# Tuning a nanobody against a bacterial DNA methyltransferase

An exposed leucine, flanked on its helix by acidic side chains, marks this site on a bacterial methylated-DNA--[protein]-cysteine S-methyltransferase, a DNA repair protein. The binder is a nanobody, numbered sequentially along its chain. All structures and binding outcomes here are computed, not measured.

Target sequence: MNFKEKVIKIVKAIPKGKVLSYGQVASLAGFPRGARHVGGVLMTESEKFKLPWHRVINAQGGLSTYRLGFASLQKRKLQKEGLKFNQKEKIKLKEYTWEPSASFLTKIGFSDEEALKELERQNT

Starting nanobody: QVQLVESGGGLVQAGGSLRLSCAASGSITNIIWKGWYRQAPGKQRELVATILNDGVTLYADSVKGRFTISRDNAKNTVYLQMNSLKPEDTAVYYCRHVAAGRTGNISYWGQGTQVTVSS

Modelled complex:
Amino acid sequence: MNFKEKVIKIVKAIPKGKVLSYGQVASLAGFPRGARHVGGVLMTESEKFKLPWHRVINAQGGLSTYRLGFASLQKRKLQKEGLKFNQKEKIKLKEYTWEPSASFLTKIGFSDEEALKELERQNT
Amino acid sequence: QVQLVESGGGLVQAGGSLRLSCAASGSITNIIWKGWYRQAPGKQRELVATILNDGVTLYADSVKGRFTISRDNAKNTVYLQMNSLKPEDTAVYYCRHVAAGRTGNISYWGQGTQVTVSS
Repeated sequence: MNFKEKVIKIVKAIPKGKVLSYGQVASLAGFPRGARHVGGVLMTESEKFKLPWHRVINAQGGLSTYRLGFASLQKRKLQKEGLKFNQKEKIKLKEYTWEPSASFLTKIGFSDEEALKELERQNT
Repeated sequence: QVQLVESGGGLVQAGGSLRLSCAASGSITNIIWKGWYRQAPGKQRELVATILNDGVTLYADSVKGRFTISRDNAKNTVYLQMNSLKPEDTAVYYCRHVAAGRTGNISYWGQGTQVTVSS
């Protein structure tokens, strides 16, 4: 499974009311420095695969969409899912960040090595 | 506090087997996963085997097919069966238990047991 396919599967699986940052998606997909590549995948694939792109946010907990001008839509979608924004339009990442289980990762086709690396990352 | 104690290490010839045990002094609630790490001299500690709370096992490529992690929840003990041992398996082996806490995950570590594999 290549990077683009992993990004699609990861983003598609983000639960309602939870988020990941672009960097977190990139790291899960096996390319920790690939945050911009995640944005590219969302730009080209979100409509085709009906991805919950609104659940992917920047590393500061702020609104950042792969499309300029869509921040208000992203905020409304997240608020409808129960996320609370502060006065600077940021969320508390610790409250809303999804941490997928290693079992889930192997179920969707990740190798043991990839799942082990994620377990270590979540507990460092 | 709960303490983890490893046992079963020792000196073994290449091709041999060892079984490591990690006994917990009491029950740990909200366990997410348990695992075995190893650290060779001058190297970083590496996670080599994991058993998740639902019983799923994961192995590093370097040990897959040779090592088997298992558990006995009644004895609060996790095991590592190490077969077909190689000199490169020489390391201090540590067990780790990871549990969910109120503000984040909590790790419990053993003090380690030495495994030495001679050629």

The nanobody's CDR2 initially lies along the target's Ala102, Ser103, Asp112, Leu116 and Leu119, while CDR3 reaches Asn123. This sequence is the first lead, and each design modifies the current lead.

## 1. L58K

Predicted binding after L58K is far worse than that of the current lead. Leu58, in CDR2, rests against the target's Asp112 and Leu116. Lysine might seem a good partner for that aspartate, but the variant yields no reliable binding pose. The position probably needs a nonpolar side chain, and the leucine stays.

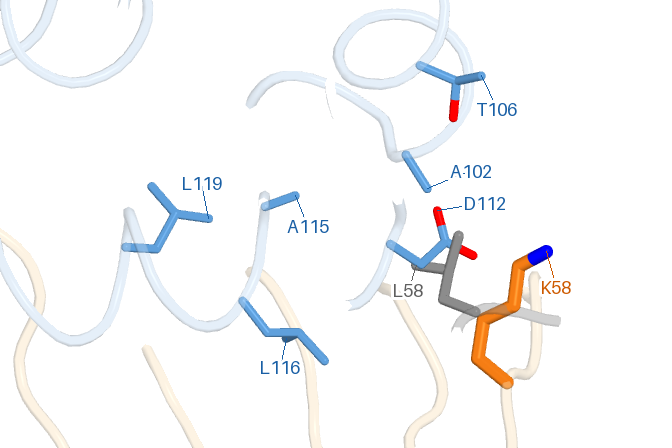
L58K near the target's Asp112, Ala115 and Leu116, with the old side chain gray, the new one orange and target residues blue. The close-ups each come from a single predicted structure, whose polar contacts are dashed; only those that persist from model to model count as bonds in the text.

## 2. L52D + T103V

As for L52D + T103V, the binder ends up with much better predicted binding. In CDR2, Leu52 lies against the target's Ala102 and Ser103, whereas Asp52 only grazes that area. The binder's Val56 now settles against both residues and Leu58 reaches Ala102, although Asp54 loses its hydrogen bond to Ser103. In CDR3, the new valine brushes the target's Lys94.

Better seating of CDR2 may explain the gain, but the two changes cannot be separated here. Both carry forward.

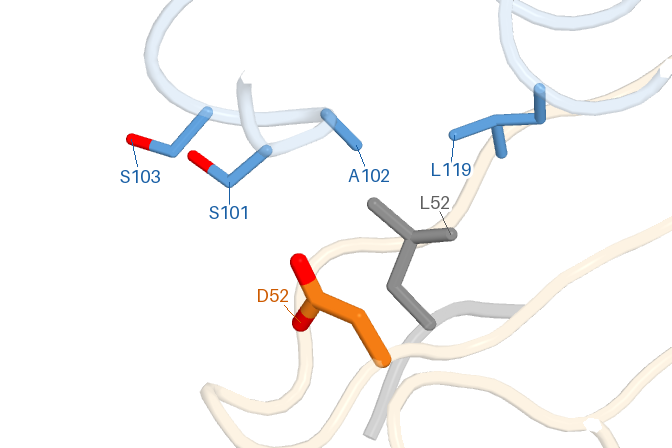
L52D beside the target's Ser101, Ala102 and Ser103.

## 3. V56T + G104R

Here's what V56T + G104R does: it raises predicted affinity. Thr56 keeps valine's CDR2 contacts with the target's Ala102 and Ser103, and the binder's Asp52 gains a hydrogen bond to the Ser103 backbone. Arg104, in CDR3, finds no lasting partner where glycine brushed the target's Lys94. The new bond is a plausible contributor, and the pair joins the lead.

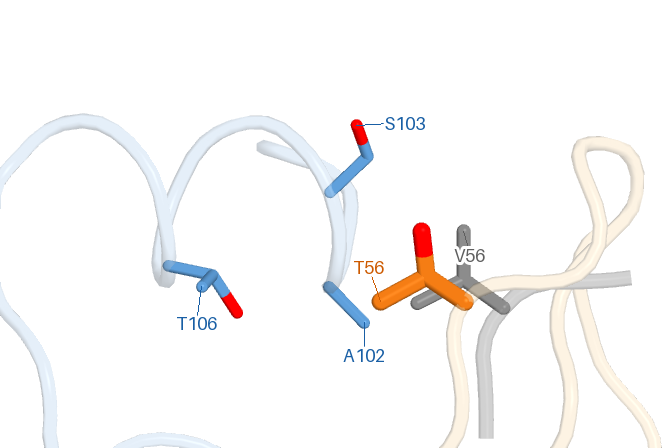
V56T with the target's Ala102, Ser103 and Thr106.

## 4. R96D + N105Q

With R96D + N105Q included, the binder is expected to track the current lead closely. These CDR3 changes remove Arg96's salt bridge to the target's Glu120 and Asn105's hydrogen bonds to Glu99 and Asn123. Framework Tyr37 also loses its bond to Glu120.

In exchange, Gln105 leans on the target's Gln122 and Asn123, and the binder's Val98 and Ser107 engage Asn123. The gains perhaps offset the losses. Neither change is kept.

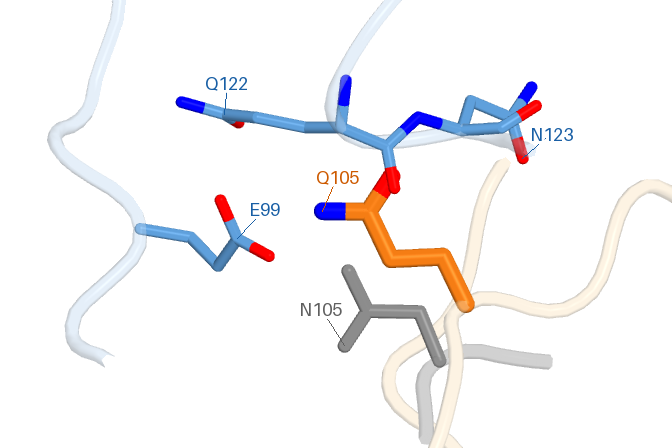
N105Q among the target's Glu99, Gln122 and Asn123.

## 5. V103I

In the V103I variant, the modelled interaction with the target is preserved. Both side chains at this CDR3 position only skim the target's Lys94 and Glu95, so the extra carbon seems to have little to grip. The binder's Arg104 comes near the like-charged Lys94 at no evident net cost. Valine stays.

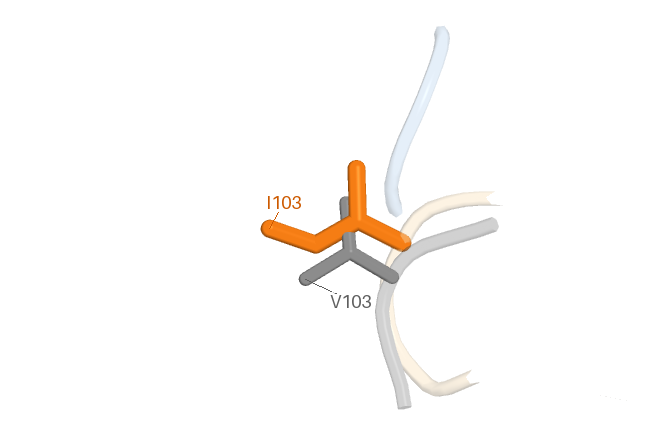
V103I, with no target residue close enough to be drawn.

## 6. D52L + T56V

With D52L + T56V in place, predicted binding falls sharply. Restoring these original CDR2 residues puts Leu52 back against the target's Ala102 and Ser103, without aspartate's backbone hydrogen bond. Val56 keeps only a faint touch on Ser103, and the binder's Leu58 loses the target's Ala102 and Ala115. Leucine at 52 may hold its neighbours off the surface. The lead is unchanged.

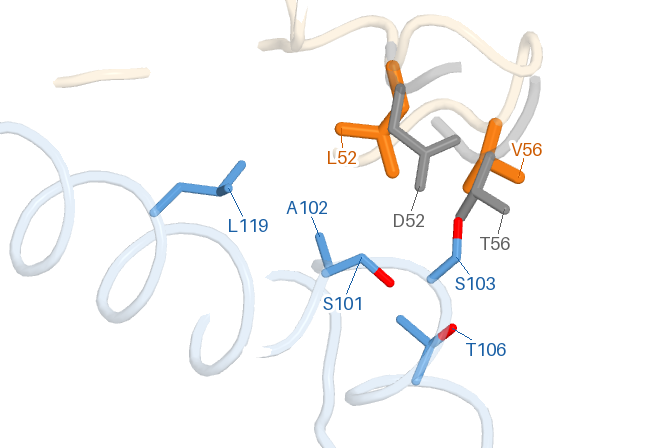
D52L + T56V near the target's Ala102, Ser103 and Thr106.

## 7. W33Y + N105D

Modelled binding after W33Y + N105D is far weaker than the current lead's. In CDR1, Tyr33 keeps tryptophan's contact with the target's Leu119 and adds a hydrogen bond to Asn123, but the binder's Thr50 loses Leu119. In CDR3, Asp105 gives up asparagine's hydrogen bonds and puts a negative charge beside the target's Glu99. Repulsion and poorer coverage of Leu119 could both matter. The pair is dropped.

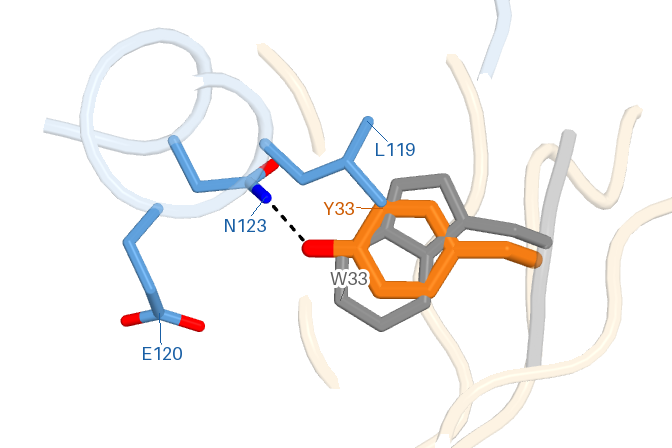
W33Y with the target's Leu119, Glu120 and Asn123.

## 8. L58I + V98R

As for L58I + V98R, the binder is predicted to bind much worse. Ile58 touches the same target residues as leucine, and Arg98, in CDR3, trades valine's slight contact with the target's Asn123 for a salt bridge to Glu99. However, the binder's Thr50 loses Leu116 and Asn105 loses its bond to Asn123. These shifts do not clearly explain so large a drop. Neither change survives.

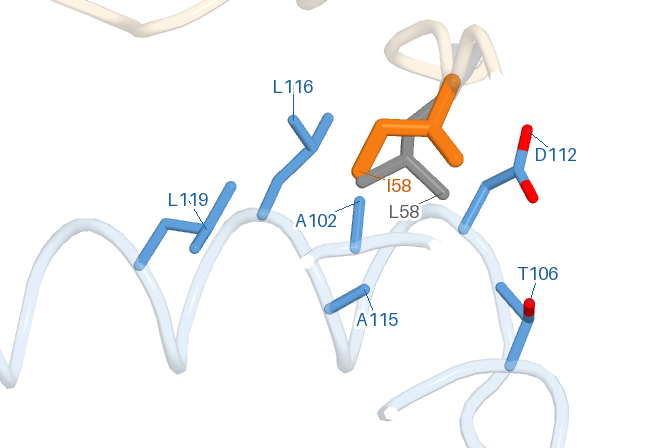
L58I amid the target's Ala102, Asp112, Ala115 and Leu116.

## 9. D52L + V103T

Here's what D52L + V103T does: it greatly lowers predicted affinity. Leu52 again forfeits the bond to the target's Ser103 backbone, the binder's Thr56 loses Ala102 and Ser103, and Leu58 loses Ala102. In CDR3, threonine gives up only valine's glancing contacts. The resemblance to design 6 points toward position 52, and the lead stands.

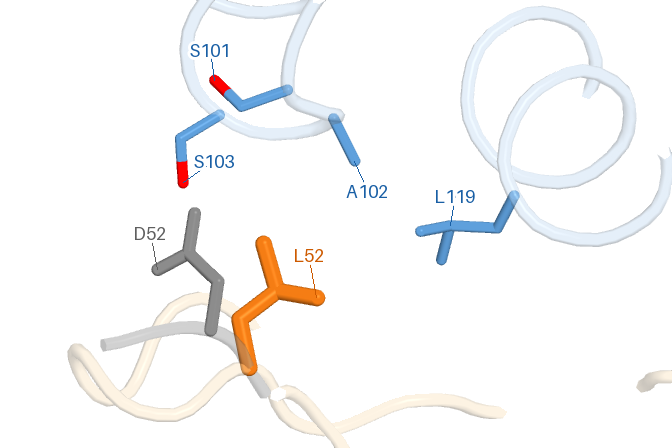
D52L next to the target's Ser101, Ala102 and Ser103.

## 10. T50S + Y59V

With T50S + Y59V included, the binder is expected to perform about like the current lead. Both changes are in CDR2. Ser50 lacks threonine's methyl group and makes lighter contact with the target's Leu116 and Leu119. Val59 keeps the hydrogen bond to the target's Asp112, which uses the binder's backbone and so needs no tyrosine ring. The pair is not adopted.

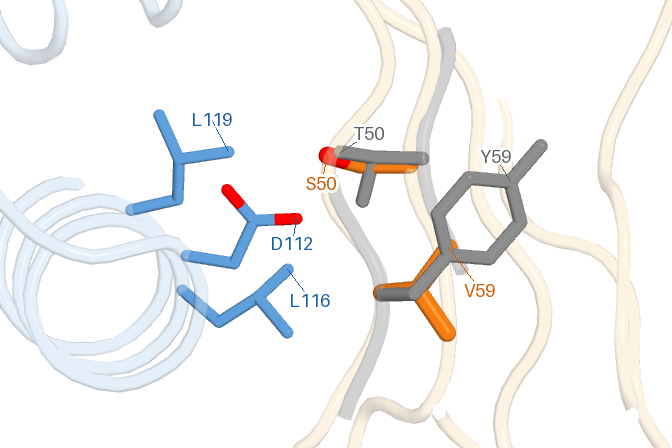
T50S + Y59V facing the target's Asp112, Leu116 and Leu119.

## 11. L58S + Y59F

In the L58S + Y59F variant, the predicted interaction is greatly weakened. No trustworthy pose emerges, so the new contacts are unknown. Since position 59 accepts valine in design 10, phenylalanine is the less likely cause. Serine is probably too small and polar to replace Leu58 against the target's Ala102, Asp112, Ala115 and Leu116. Both changes are discarded.

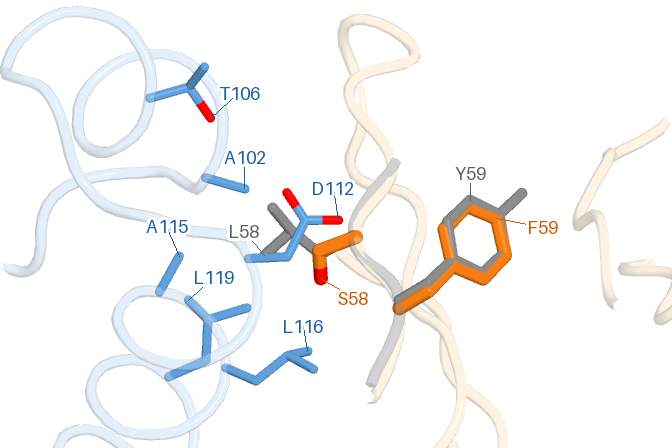
L58S + Y59F laid onto the earlier design's pose, near the target's Asp112, Ala115 and Leu116.

## 12. Y59D + V98N

With Y59D + V98N in place, computed binding falls. Asp59 retains the backbone bond to the target's Asp112 but brings a like charge close to it. In CDR3, Asn98 turns valine's faint contact with the target's Asn123 into a hydrogen bond, and Arg96 bonds there too. Repulsion may outweigh those additions. The lead remains.

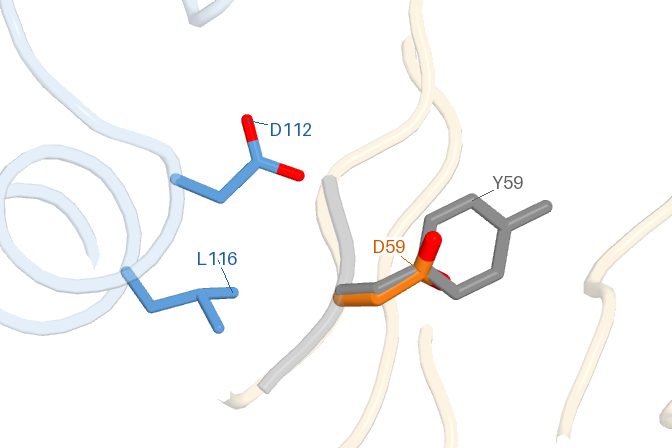
Y59D near the target's Asp112 and Leu116.

## 13. D52L + Y59R

Predicted binding after D52L + Y59R is far below the current lead's. Arg59 keeps the backbone bond to the target's Asp112 without adding a salt bridge. Leu52 loses the Ser103 backbone bond, and the binder's Thr56 and Leu58 shed the same contacts as in design 9. D52L never appears alone, but large losses with different partners make it the likely cause. The pair is set aside.

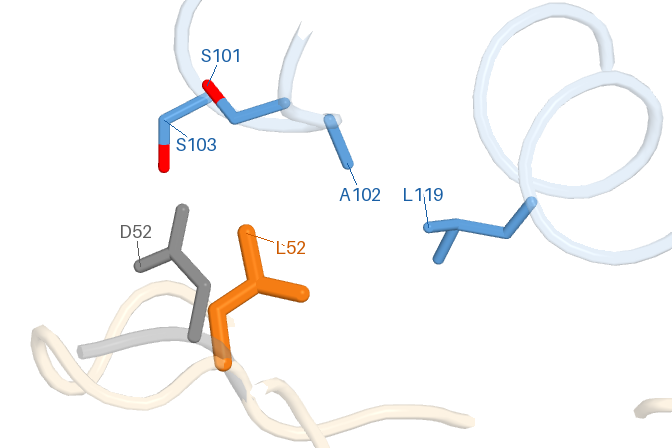
D52L against the target's Ala102 and Ser103.

## 14. I32K

As for I32K, the binder ends up with better predicted binding. Ile32, in CDR1, has no steady contact, whereas lysine forms a salt bridge with the target's Glu99. Its long, positively charged side chain suits this acidic loop residue, and the bridge probably accounts for the gain. This design becomes the current lead.

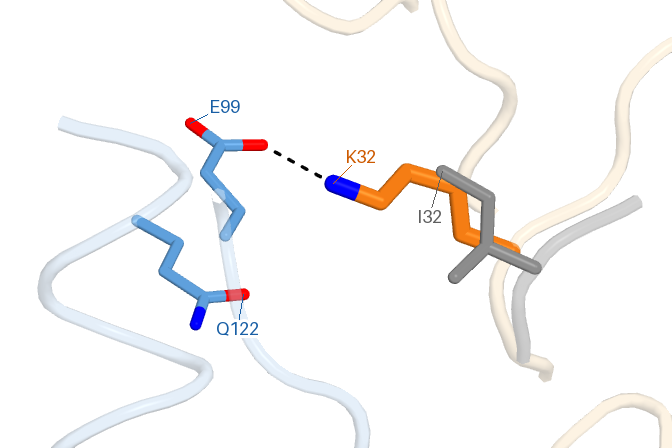
I32K with the target's Glu99 and Gln122.

## 15. K32V + N105Q

Here's what K32V + N105Q does: it lowers predicted affinity. Val32 cannot form lysine's salt bridge with the target's Glu99. Gln105 holds on to the target's Asn123 but lacks asparagine's hydrogen bond to Glu99. Releasing that glutamate from both CDR1 and CDR3 is a likely explanation, and neither change is kept.

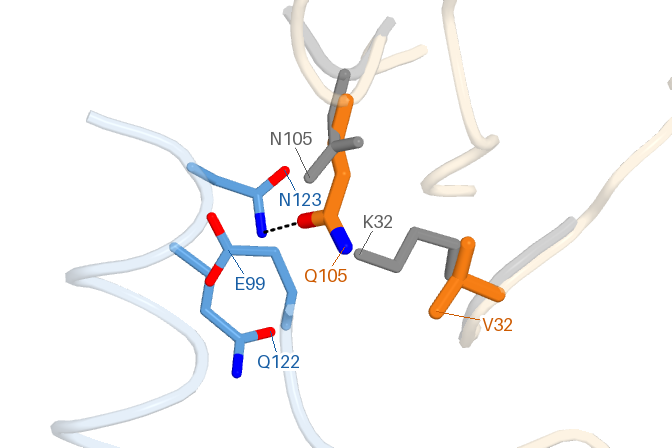
K32V + N105Q around the target's Glu99, Gln122 and Asn123.

## 16. K32N + N53S

With K32N + N53S included, the binder is expected to underperform the current lead. Asn32, shorter and uncharged, only grazes the target's Glu99. Position 53, in CDR2, makes no consistent contact as either residue, so the lost salt bridge is the stronger suspect. The lead is retained.

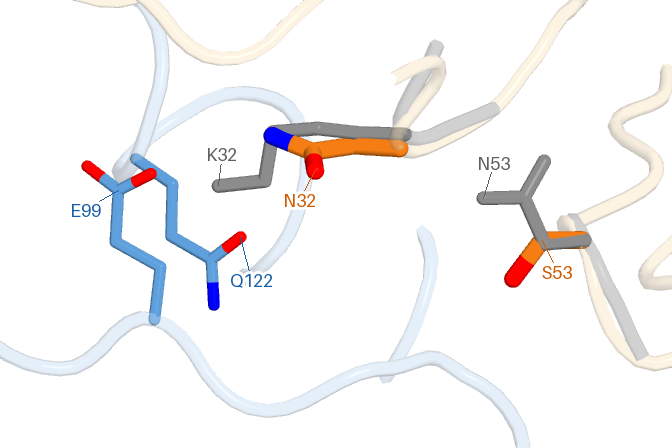
K32N + N53S, shown with the target's Glu99 and Gln122.

## 17. D52S + V98R

In the D52S + V98R variant, the modelled interaction is weakened. Ser52 loses the bond to the target's Ser103 backbone and hardly reaches Ala102. Arg98 forms a salt bridge with the target's Glu99 and a hydrogen bond to the Gln122 backbone, but the binder's Lys32 loses its own bridge and Asn105 its bond to Asn123. The arginine seems to displace existing interactions, though either change could be responsible. The pair is dropped.

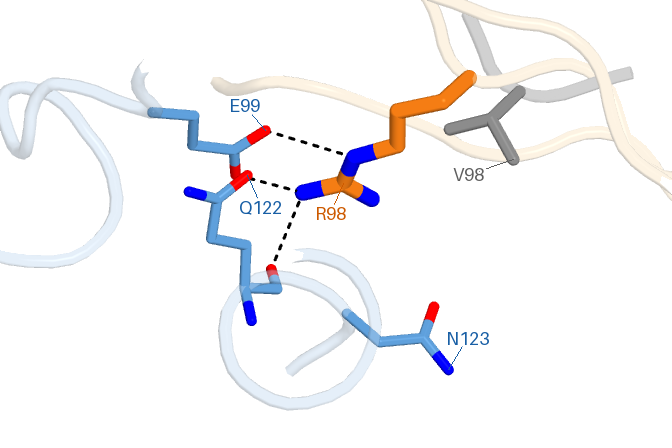
V98R among the target's Glu99, Gln122 and Asn123.

## What this target wants from a binder

The best is design 14, carrying I32K + L52D + V56T + T103V + G104R. It has a confidently modelled interface and is predicted to bind far better than the starting nanobody.

Best sequence: QVQLVESGGGLVQAGGSLRLSCAASGSITNIKWKGWYRQAPGKQRELVATIDNDGTTLYADSVKGRFTISRDNAKNTVYLQMNSLKPEDTAVYYCRHVAAGRVRNISYWGQGTQVTVSS

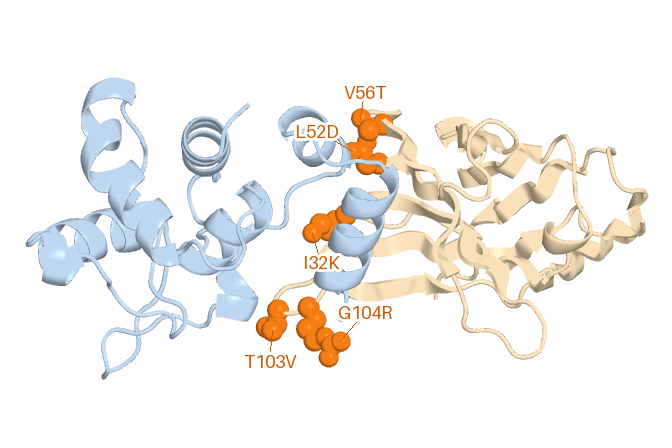
The whole final complex, with the target pale blue, the binder pale orange and side chains that differ from the start as orange spheres.

The predictions favor a nonpolar centre, with the binder's Leu58 against the target's Ala102, Ala115 and Leu116, supported by Trp33, Leu47 and Thr50 over the target's Leu116 and Leu119. Beside it, they favor the binder's Asp52 hydrogen bonding to the target's Ser103 backbone, with a compact Thr56 alongside.

Around that centre, the target's acidic residues pair with basic ones. The binder's Lys32 meets Glu99, the only gain traced to a single change, while Lys64 meets Asp112, Arg96 meets Glu120 and Arg102 meets Glu95. The binder's Asn105 supplies a neutral amide to the target's Glu99 and Asn123. Binder positions 50, 59 and 103 appear to allow some latitude.

The predictions argue against lysine at binder position 58. On evidence from paired changes, they also discourage serine at 58, leucine at 52, uncharged residues at 32, arginine at 98, and aspartate at 59 or 105, where it faces a like charge.